Target, a putative phage regulatory protein from Vibrio: MTCINKTRKQLIQLIHVGKSRLGMDEDTYRTMLTNIIGVSSAKDATWQQLEQVVTHMATLGFKPARSRQYSPKSGTARSRVTDAIRALWIVMFKQGFIEDGSEYALRVWIERTCGISSAQWLKDESASKVLESLKQWHKRVMVQRLAKPALKAESYREVCRQFELTGGAL

Starting binder, a 118-residue nanobody: EVQLQASGGGLVQPGGSLRLSCAASGITVSEYPMSWYRQAPGKQREVVATITINGFTFYQDSVEGRFTISRDMAKNTVYLQMNSLKPEDTAVYFCNAVQEGIRLIEYWGQGTQVTVSS

Predicted complex (target, then binder):
């Protein structure tokens, strides 16, 4: 959702683009939705069901317009993971879970919670572990703010979806 | 009240092994990032090993392959197994827990001395 994953609105928009590019008429499209996820409208689908539909459309040959969203001008896959870490830090700051959204505060958090310097976490393996640790912290604080302990058992994406539906509660 | 009790230090010859223990009370070790730090005389305290809530481990380059951090949930204890010890590993070792929140809160244990010397 607003975390690192596509939002519900972004997924619905992507599905509509895919429908158009694959040349699906309305009956074919609704039959596909019913067969894959049991509903005939993307509006009625859960967030996870919307991702399943996008994945299925990819198997039919739909390739989302990716040329600028994931431009490799920032470099390697490590650069993308590092960018995702920074983006999530800013999201959590704007949501009020973090007092200081600066790059310095992020480096301090990484050092204190993961025990590594910023140079070490640029390694592909370390950066992925840092991102996952940050996602899990984000999940914990969202569950806490929502006051819904049962969400601890749900995926990060589902918790993000629930958090967005509540407007992110100040 | 959070308390972290580090133990297991001592004098050992180069190439020897020690296991440090950090017994926790007031927190559950699996719910906090836990680290071992060390401080040699005249030097700044430095992180040696960390285990995250999710169980990921991170090591300082100089100890990777020789040291292993682990947790025992039944004893609520974090360990540092130190193998192939070198004189450079001589330091006071401290355990640390980090509480996440709007600000990070750190809890520190008392140090335990490790001396590697012939």
């Amino acid at each position: 959702m607003t975390c690192i994953n596509k939002t519900r609105k972004q997924l619905i928009q992507l599905i509509h683009v895919g429908k158009s590019r694959l040349g699906m008429d309305e009956d074919t499209y609704r039959t596909m939705l019913t067969n894959i996820i049991g509903v005939s409208s993307a509006k009625d689908a859960t967030w996870q069901q919307l991702e399943q539909v996008v994945t299925h459309m990819a198997t039919l040959g739909f390739k989302p317009a990716r040329s600028r969203q994931y431009s490799p001008k920032s470099g390697t896959a490590r650069s993308r993971v590092t960018d995702a870490i920074r983006a999530l830090w800013i999201v959590m700051f704007k949501q009020g879970f973090i007092e200081d959204g600066s790059e310095y505060a992020l480096r301090v958090w990484i050092e204190r919670t993961c025990g590594i310097s910023s140079a070490q976490w640029l390694k592909d393996e370390s950066a992925s572990k840092v991102l996952e640790s940050l996602k899990q912290w984000h999940k914990r604080v969202m569950v806490q703010r929502l006051a819904k302990p049962a969400l601890k058992a749900e995926s990060y994406r589902e918790v993000c979806r629930q958090f967005e539906l509540t407007g992110g509660a100040l | 009240e959070v308390q972290l009790q580090a133990s297991g230090g001592g004098l050992v010859q180069p190439g020897g092994s020690l296991r440090l223990s950090c017994a926790a009370s007031g927190i559950t070790v699996s719910e906090y990032p836990m680290s071992w730090y060390r401080q040699a005389p005249g030097k700044q305290r430095e992180v040696v090993a960390t285990i995250t809530i999710n169980g990921f481990t991170f090591y300082q380059d100089s100890v990777e392959g020789r040291f292993t951090i682990s947790r025992d949930m039944a004893k609520n204890t974090v360990y540092l197994q130190m193998n192939s010890l070198k004189p450079e590993d001589t330091a006071v070792y401290f355990c640390n827990a980090v509480q996440e929140g709007i600000r990070l809160i750190e809890y520190w244990g008392q140090g335990t001395q490790v001396t590697v010397s012939s």

Residues are numbered sequentially along each chain, without antibody numbering. The site is mostly helical. The nanobody's CDR2 lies against target C114 and the stretch from S126 to Q136, while CDR3 covers target W109 and W137 and forms salt bridges with E99, R112 and R140. Binder P33 in CDR1 and V47 in the framework rest against target T113 and G115, respectively.

All structures and binding outcomes here are computed predictions, not measurements. Each design adds substitutions to the template, the best binder so far, and is compared with it.

## Design 1

With T52→D/Y59→L/I102→M, predicted affinity falls sharply. No reliable binding pose emerges, so only the old contacts offer clues. Binder T52 sits against target C114, where aspartate may bury an unpaired charge. Binder Y59 only grazes target Q120, and I102 holds target E99 partly through a backbone hydrogen bond that methionine could in principle keep. The starting nanobody remains the template.

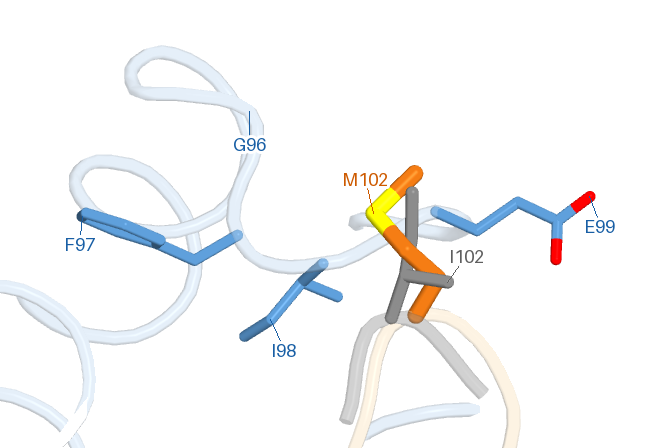
I102→M near target F97, I98 and E99, with the old side chain gray, the new one orange and target residues blue. Here and below, any dashes link polar atoms that lie close in one sampled model; the discussion ignores those that don't recur across predictions.

## Design 2

T50→K/E100→D/L104→V brings a steep fall in predicted affinity, and the complex cannot be modelled with confidence. Lysine puts a long, charged side chain where binder T50 meets target C114. The other substitutions shorten CDR3 side chains: aspartate may not reach target R140 as glutamate does, and valine may cover less of target W109 and R112.

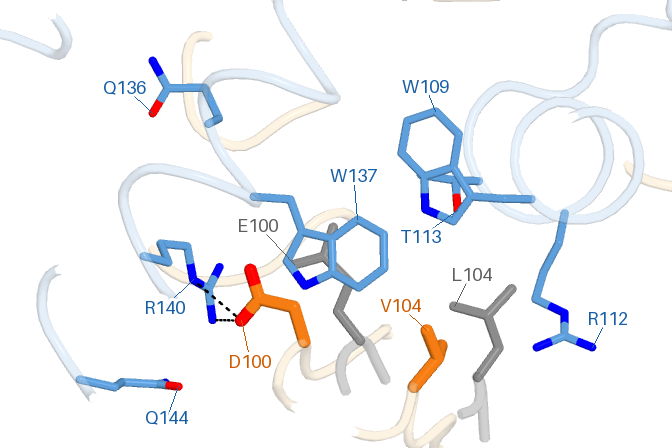
E100→D and L104→V near target W109, R112, W137 and R140.

## Design 3

Predicted affinity falls with N54→Q/E106→Y. Binder Q54 lies against target Q136 just as asparagine does. Binder Y106 still touches target R112 but has no charge for a salt bridge, and binder V98 and L104 lose that arginine too. A weaker hold on it plausibly outweighs a new hydrogen bond from binder D61 to target Q120.

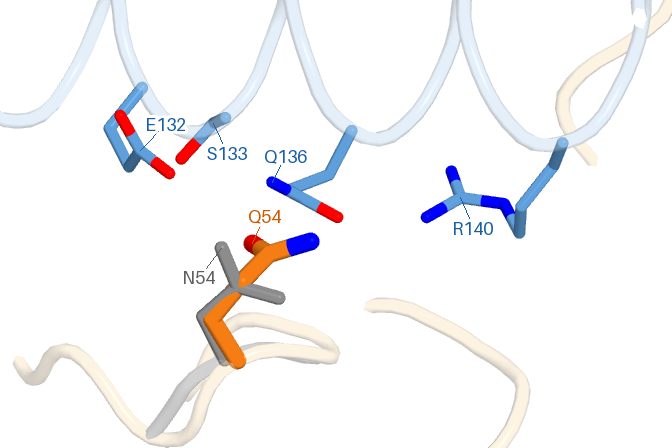
N54→Q near target E132, S133, Q136 and R140.

## Design 4

Under F56→Y/F58→H/R103→K, predicted affinity falls. Binder Y56 keeps its contacts with target K129 and E132. The smaller, more polar H58 gains a hydrogen bond to the backbone of target G115 and stays beside I116, but gives up C114, S126 and K129. Binder K103 touches target E99 without the salt bridge that arginine makes. Either loss could contribute.

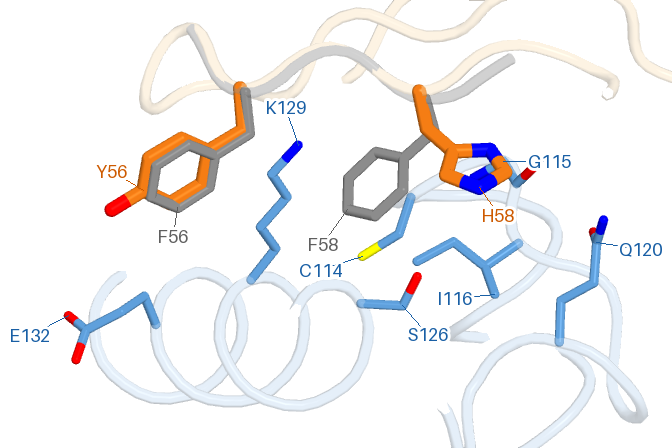
F58→H and F56→Y near target C114, G115, I116, K129 and E132.

## Design 5

T57→D/E100→I makes predicted affinity fall a long way, leaving no dependable pose. Binder T57 only brushes target K129, whereas E100 lies against target W137 and pairs with R140. Isoleucine cannot supply that charge, which makes it the likelier cause, though the substitutions are not tested apart.

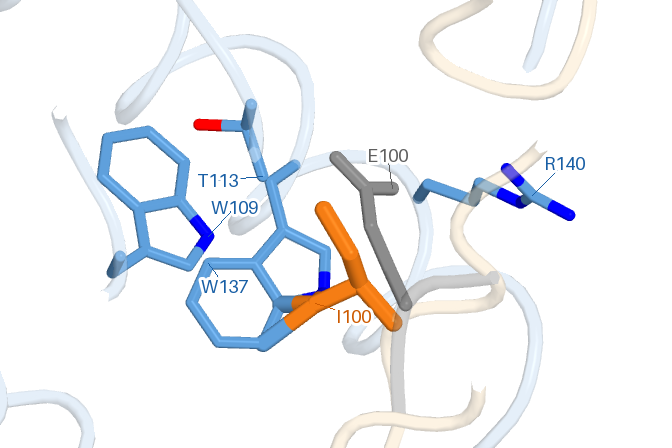
E100→I near target W109, T113, W137 and R140.

## Design 6

For N54→Y/F58→Y, the fall in predicted affinity is large, and the binder's placement becomes uncertain. Binder F58 fits among target C114, I116, S126 and K129, where an added hydroxyl may lack room or a partner. At binder position 54, a bulky ring could crowd target Q136.

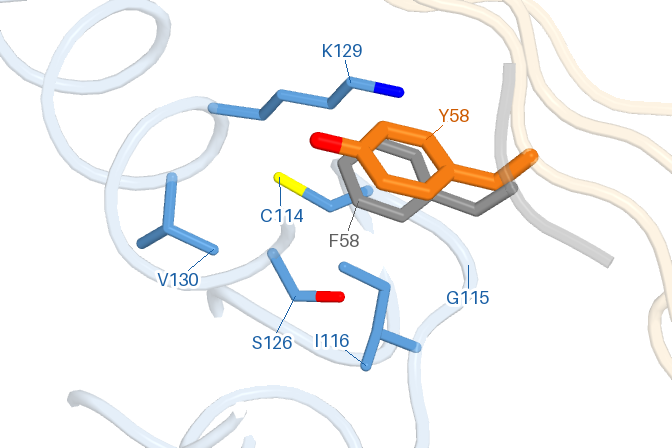
F58→Y near target C114, I116, S126, K129 and V130.

## Design 7

With I53→Y/F56→D, predicted affinity falls heavily and no trustworthy pose is found. Binder I53 has only a glancing contact with target R140, but F56 rests against target K129 and E132. Aspartate removes that nonpolar surface, and although it might attract the lysine, it could also repel the glutamate.

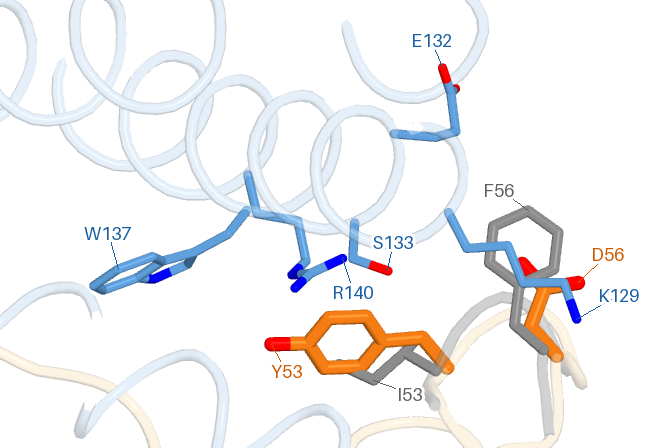
I53→Y and F56→D, overlaid on the template's pose, near target K129, E132, W137 and R140.

## Design 8

T50→V/T52→V produces a large fall in predicted affinity, even though valine is close to threonine in shape. Binder V50 keeps its contact with target C114, while V52 only skims it. Elsewhere, binder F58 trades target S126 for V130, T57 gains a backbone hydrogen bond to target K129, and contact with target R112 thins. The threonine hydroxyls may matter, but these shifts do not explain so large an effect.

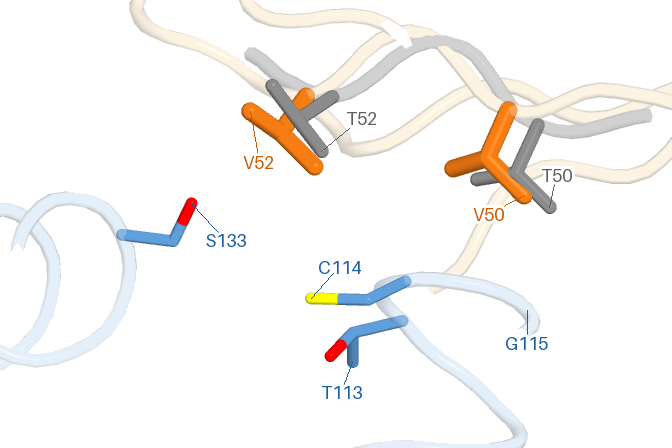
T50→V and T52→V near target T113, C114, G115 and S133.

## Design 9

Predicted affinity falls steeply with T57→E/E106→W. Binder E57 remains on the fringe of target K129 and forms no salt bridge. Binder W106 lies against target R112, but the charge pairing is gone, and new hydrogen bonds elsewhere do not make up the difference. Together with design 3, this suggests that an aromatic ring is a poor substitute for the acid at position 106.

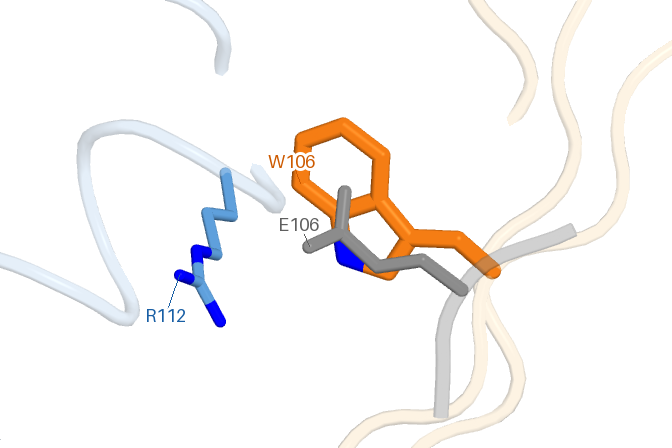
E106→W beside target R112.

## Design 10

With G101→N/I102→H/L104→F, predicted affinity rises. Binder N101 makes only light contact, with target W137. Binder H102 stays against target E99 and hydrogen-bonds to it, in place of isoleucine's backbone-to-backbone bond. The larger F104 adds target V108 to its contacts with W109 and R112. In CDR2, T57 gains a backbone hydrogen bond to target K129 and F58 reaches target V130, while in CDR3, V98 and R103 lose some packing.

A polar partner for target E99 and wider nonpolar coverage could both help, but neither is isolated. All three substitutions carry forward into the new template.

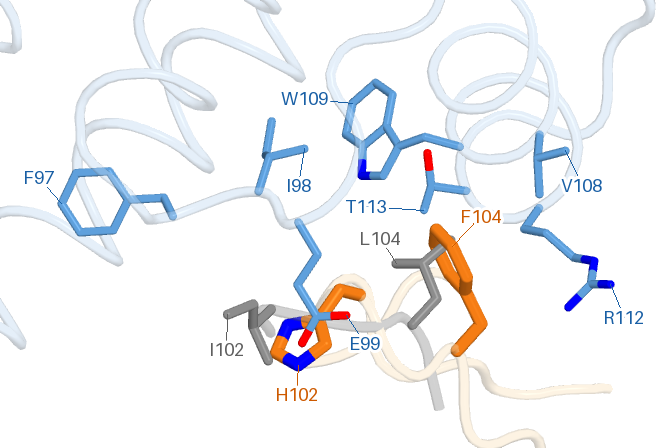
L104→F and I102→H near target E99, V108, W109 and R112.

## Design 11

T50→N/I53→E/N54→V causes predicted affinity to fall sharply, with no reliable model of the complex. In this template, binder T50, I53 and N54 contact target C114, R140 and Q136, respectively. Glutamate beside an arginine looks attractive, but binder E100 already pairs with that residue, so another acid may compete. The other substitutions could equally be responsible.

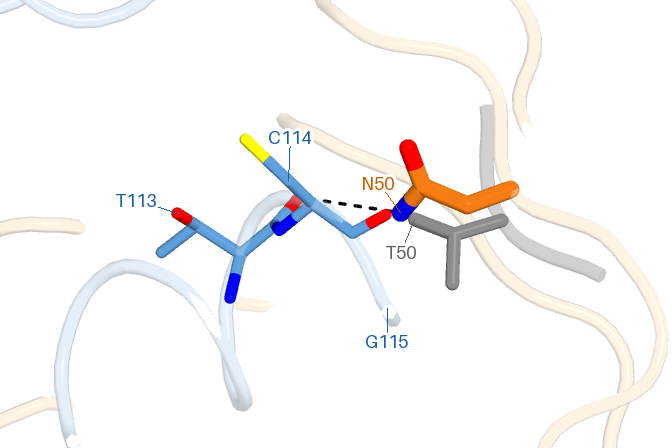
T50→N near target T113, C114 and G115.

## Design 12

With I53→Y/E100→Y, there is a large fall in predicted affinity. Both tyrosines find partners. Binder Y53 touches target Q136 and W137 and hydrogen-bonds to the latter's backbone. Binder Y100 touches target I98 and W137 and bonds to the backbone of F97 and E99. However, neither retains contact with target R140, and the backbone hydrogen bond to target W109 also disappears. The new contacts seem to be worth less than the salt bridge and packing they replace.

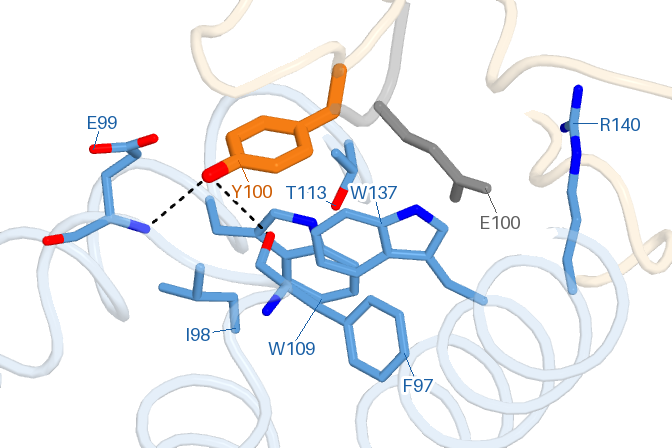
E100→Y near target F97, I98, E99, W137 and R140.

## Design 13

H102→P/F104→L sends predicted affinity into a steep fall. Binder P102 has no consistent contact with the target, so the hold that histidine has on target E99 is lost. Proline cannot donate a hydrogen bond and also constrains the loop. Binder L104 keeps target W109 and R112 but no longer reaches V108.

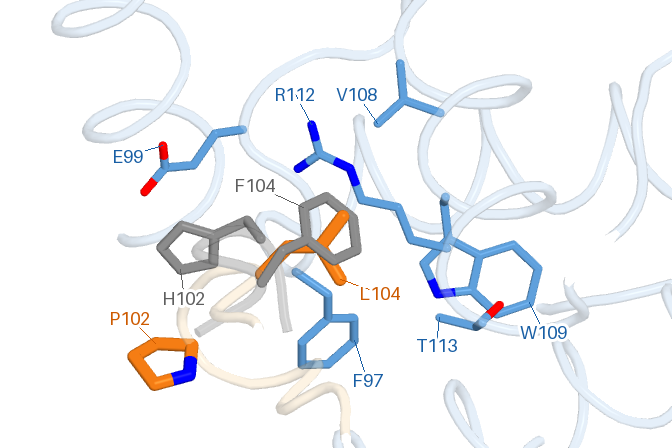
F104→L and H102→P near target E99, V108, W109 and R112.

## Design 14

Predicted affinity falls far with T52→K/I53→V, and the pose is unresolved. Binder T52 lies close to target T113, C114 and S133 while touching them only lightly, and that gap may not accommodate a long, charged lysine. Valine also shortens the side chain resting against target R140.

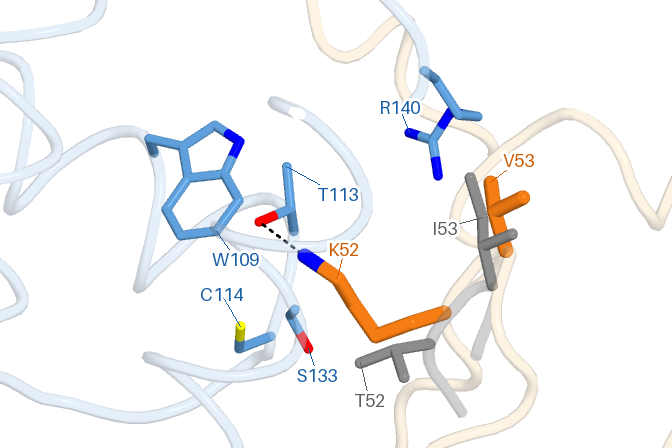
T52→K and I53→V near target T113, C114, S133 and R140.

## Design 15

T50→N/T57→I/N101→S leads to a large fall in predicted affinity. Binder N50 keeps target C114 and adds contact with G115 and a hydrogen bond to the T113 backbone. Binder I57 loses the backbone hydrogen bond to target K129, F58 loses target V130, and S101 remains peripheral. CDR2 may be seated less well, but the contacts do not clearly account for the size of the fall.

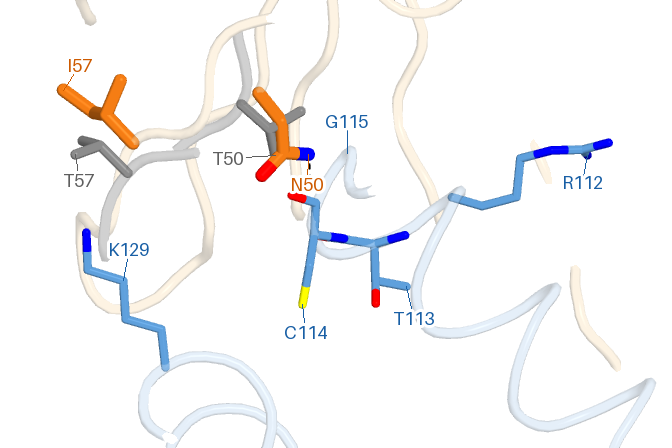
T50→N and T57→I near target T113, C114, G115 and K129.

## Design 16

Predicted affinity rises with F56→I/F104→L. Binder I56 keeps the contacts with target K129 and E132, so an aromatic ring appears unnecessary there. Binder L104 this time reaches target V108 as well as W109 and R112. Binder N54 gains a hydrogen bond to target R140, and V98 settles against target R112 and T113, although F58 loses target S126.

The fit may be closer overall, but neither substitution can take sole credit. Because F104→L also appears in design 13, proline becomes the likelier cause of that earlier fall. This design is now the template.

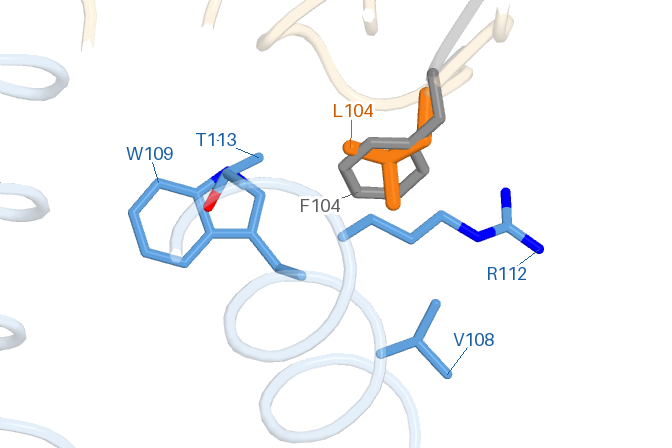
F104→L near target V108, W109, R112 and T113.

## Design 17

With T52→L/E100→Q/L104→I, predicted affinity falls sharply and no credible pose is obtained. Glutamine preserves the length of binder E100 but removes the charge that pairs with target R140. Leucine adds bulk near target T113 and S133, and isoleucine's branching near the backbone may fit target V108, W109 and R112 less well. The template stays unchanged.

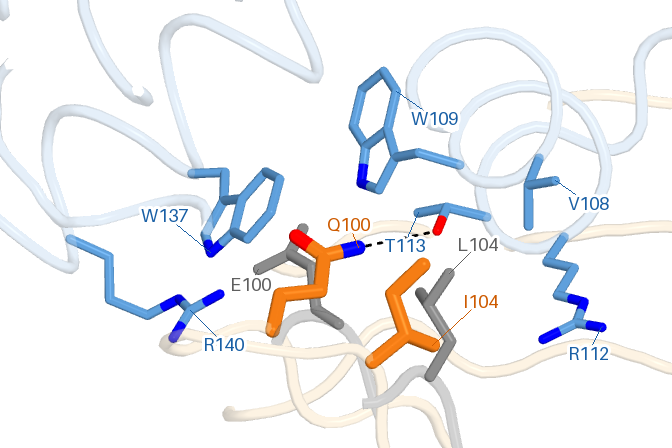
E100→Q and L104→I near target V108, W109, R112, W137 and R140.

## What the predictions favor

The best binder is design 16: EVQLQASGGGLVQPGGSLRLSCAASGITVSEYPMSWYRQAPGKQREVVATITINGITFYQDSVEGRFTISRDMAKNTVYLQMNSLKPEDTAVYFCNAVQENHRLIEYWGQGTQVTVSS

It differs from the start by F56→I/G101→N/I102→H, with position 104 back to leucine. Its predicted affinity is much higher, and its interface is modelled with confidence, including a salt bridge from binder framework residue D61 to target K123.

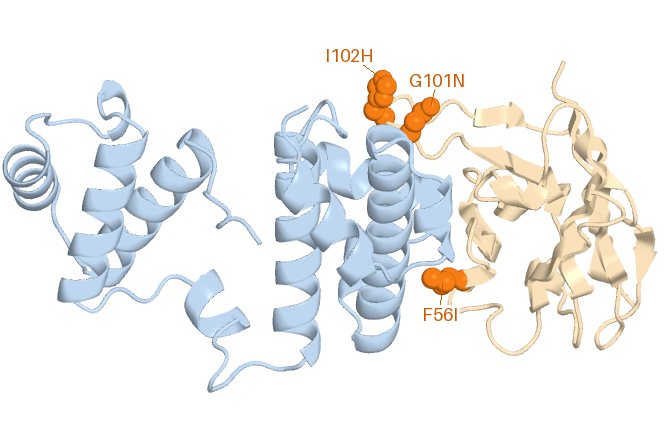
The final complex, with the target pale blue, the binder pale orange and side chains that differ from the start shown as orange spheres.

In CDR3, the predictions favor glutamate at binder positions 100 and 106, paired with target R140 and R112. Every design that replaces either has lower predicted affinity, even when aromatic rings make new contacts. Position 102 suits a residue that can hydrogen-bond to target E99, with histidine, alongside N101, in both improved designs. Position 104 suits leucine or phenylalanine against target V108, W109 and R112.

In CDR2, they favor small threonines at binder positions 50 and 52 near target C114, and phenylalanine at 58 against target C114, I116, K129 and V130. Position 56 takes a nonpolar side chain, such as isoleucine, beside target K129 and E132. Binder I53 and N54 are best kept next to target R140, as is T57 with its backbone bond to target K129.

The changes to avoid are charge or bulk near target C114, a more polar ring at binder position 58, proline at 102, and loss of either CDR3 glutamate. Since every design combines substitutions, these preferences are inferences from recurring patterns and contacts, and actual binding remains untested.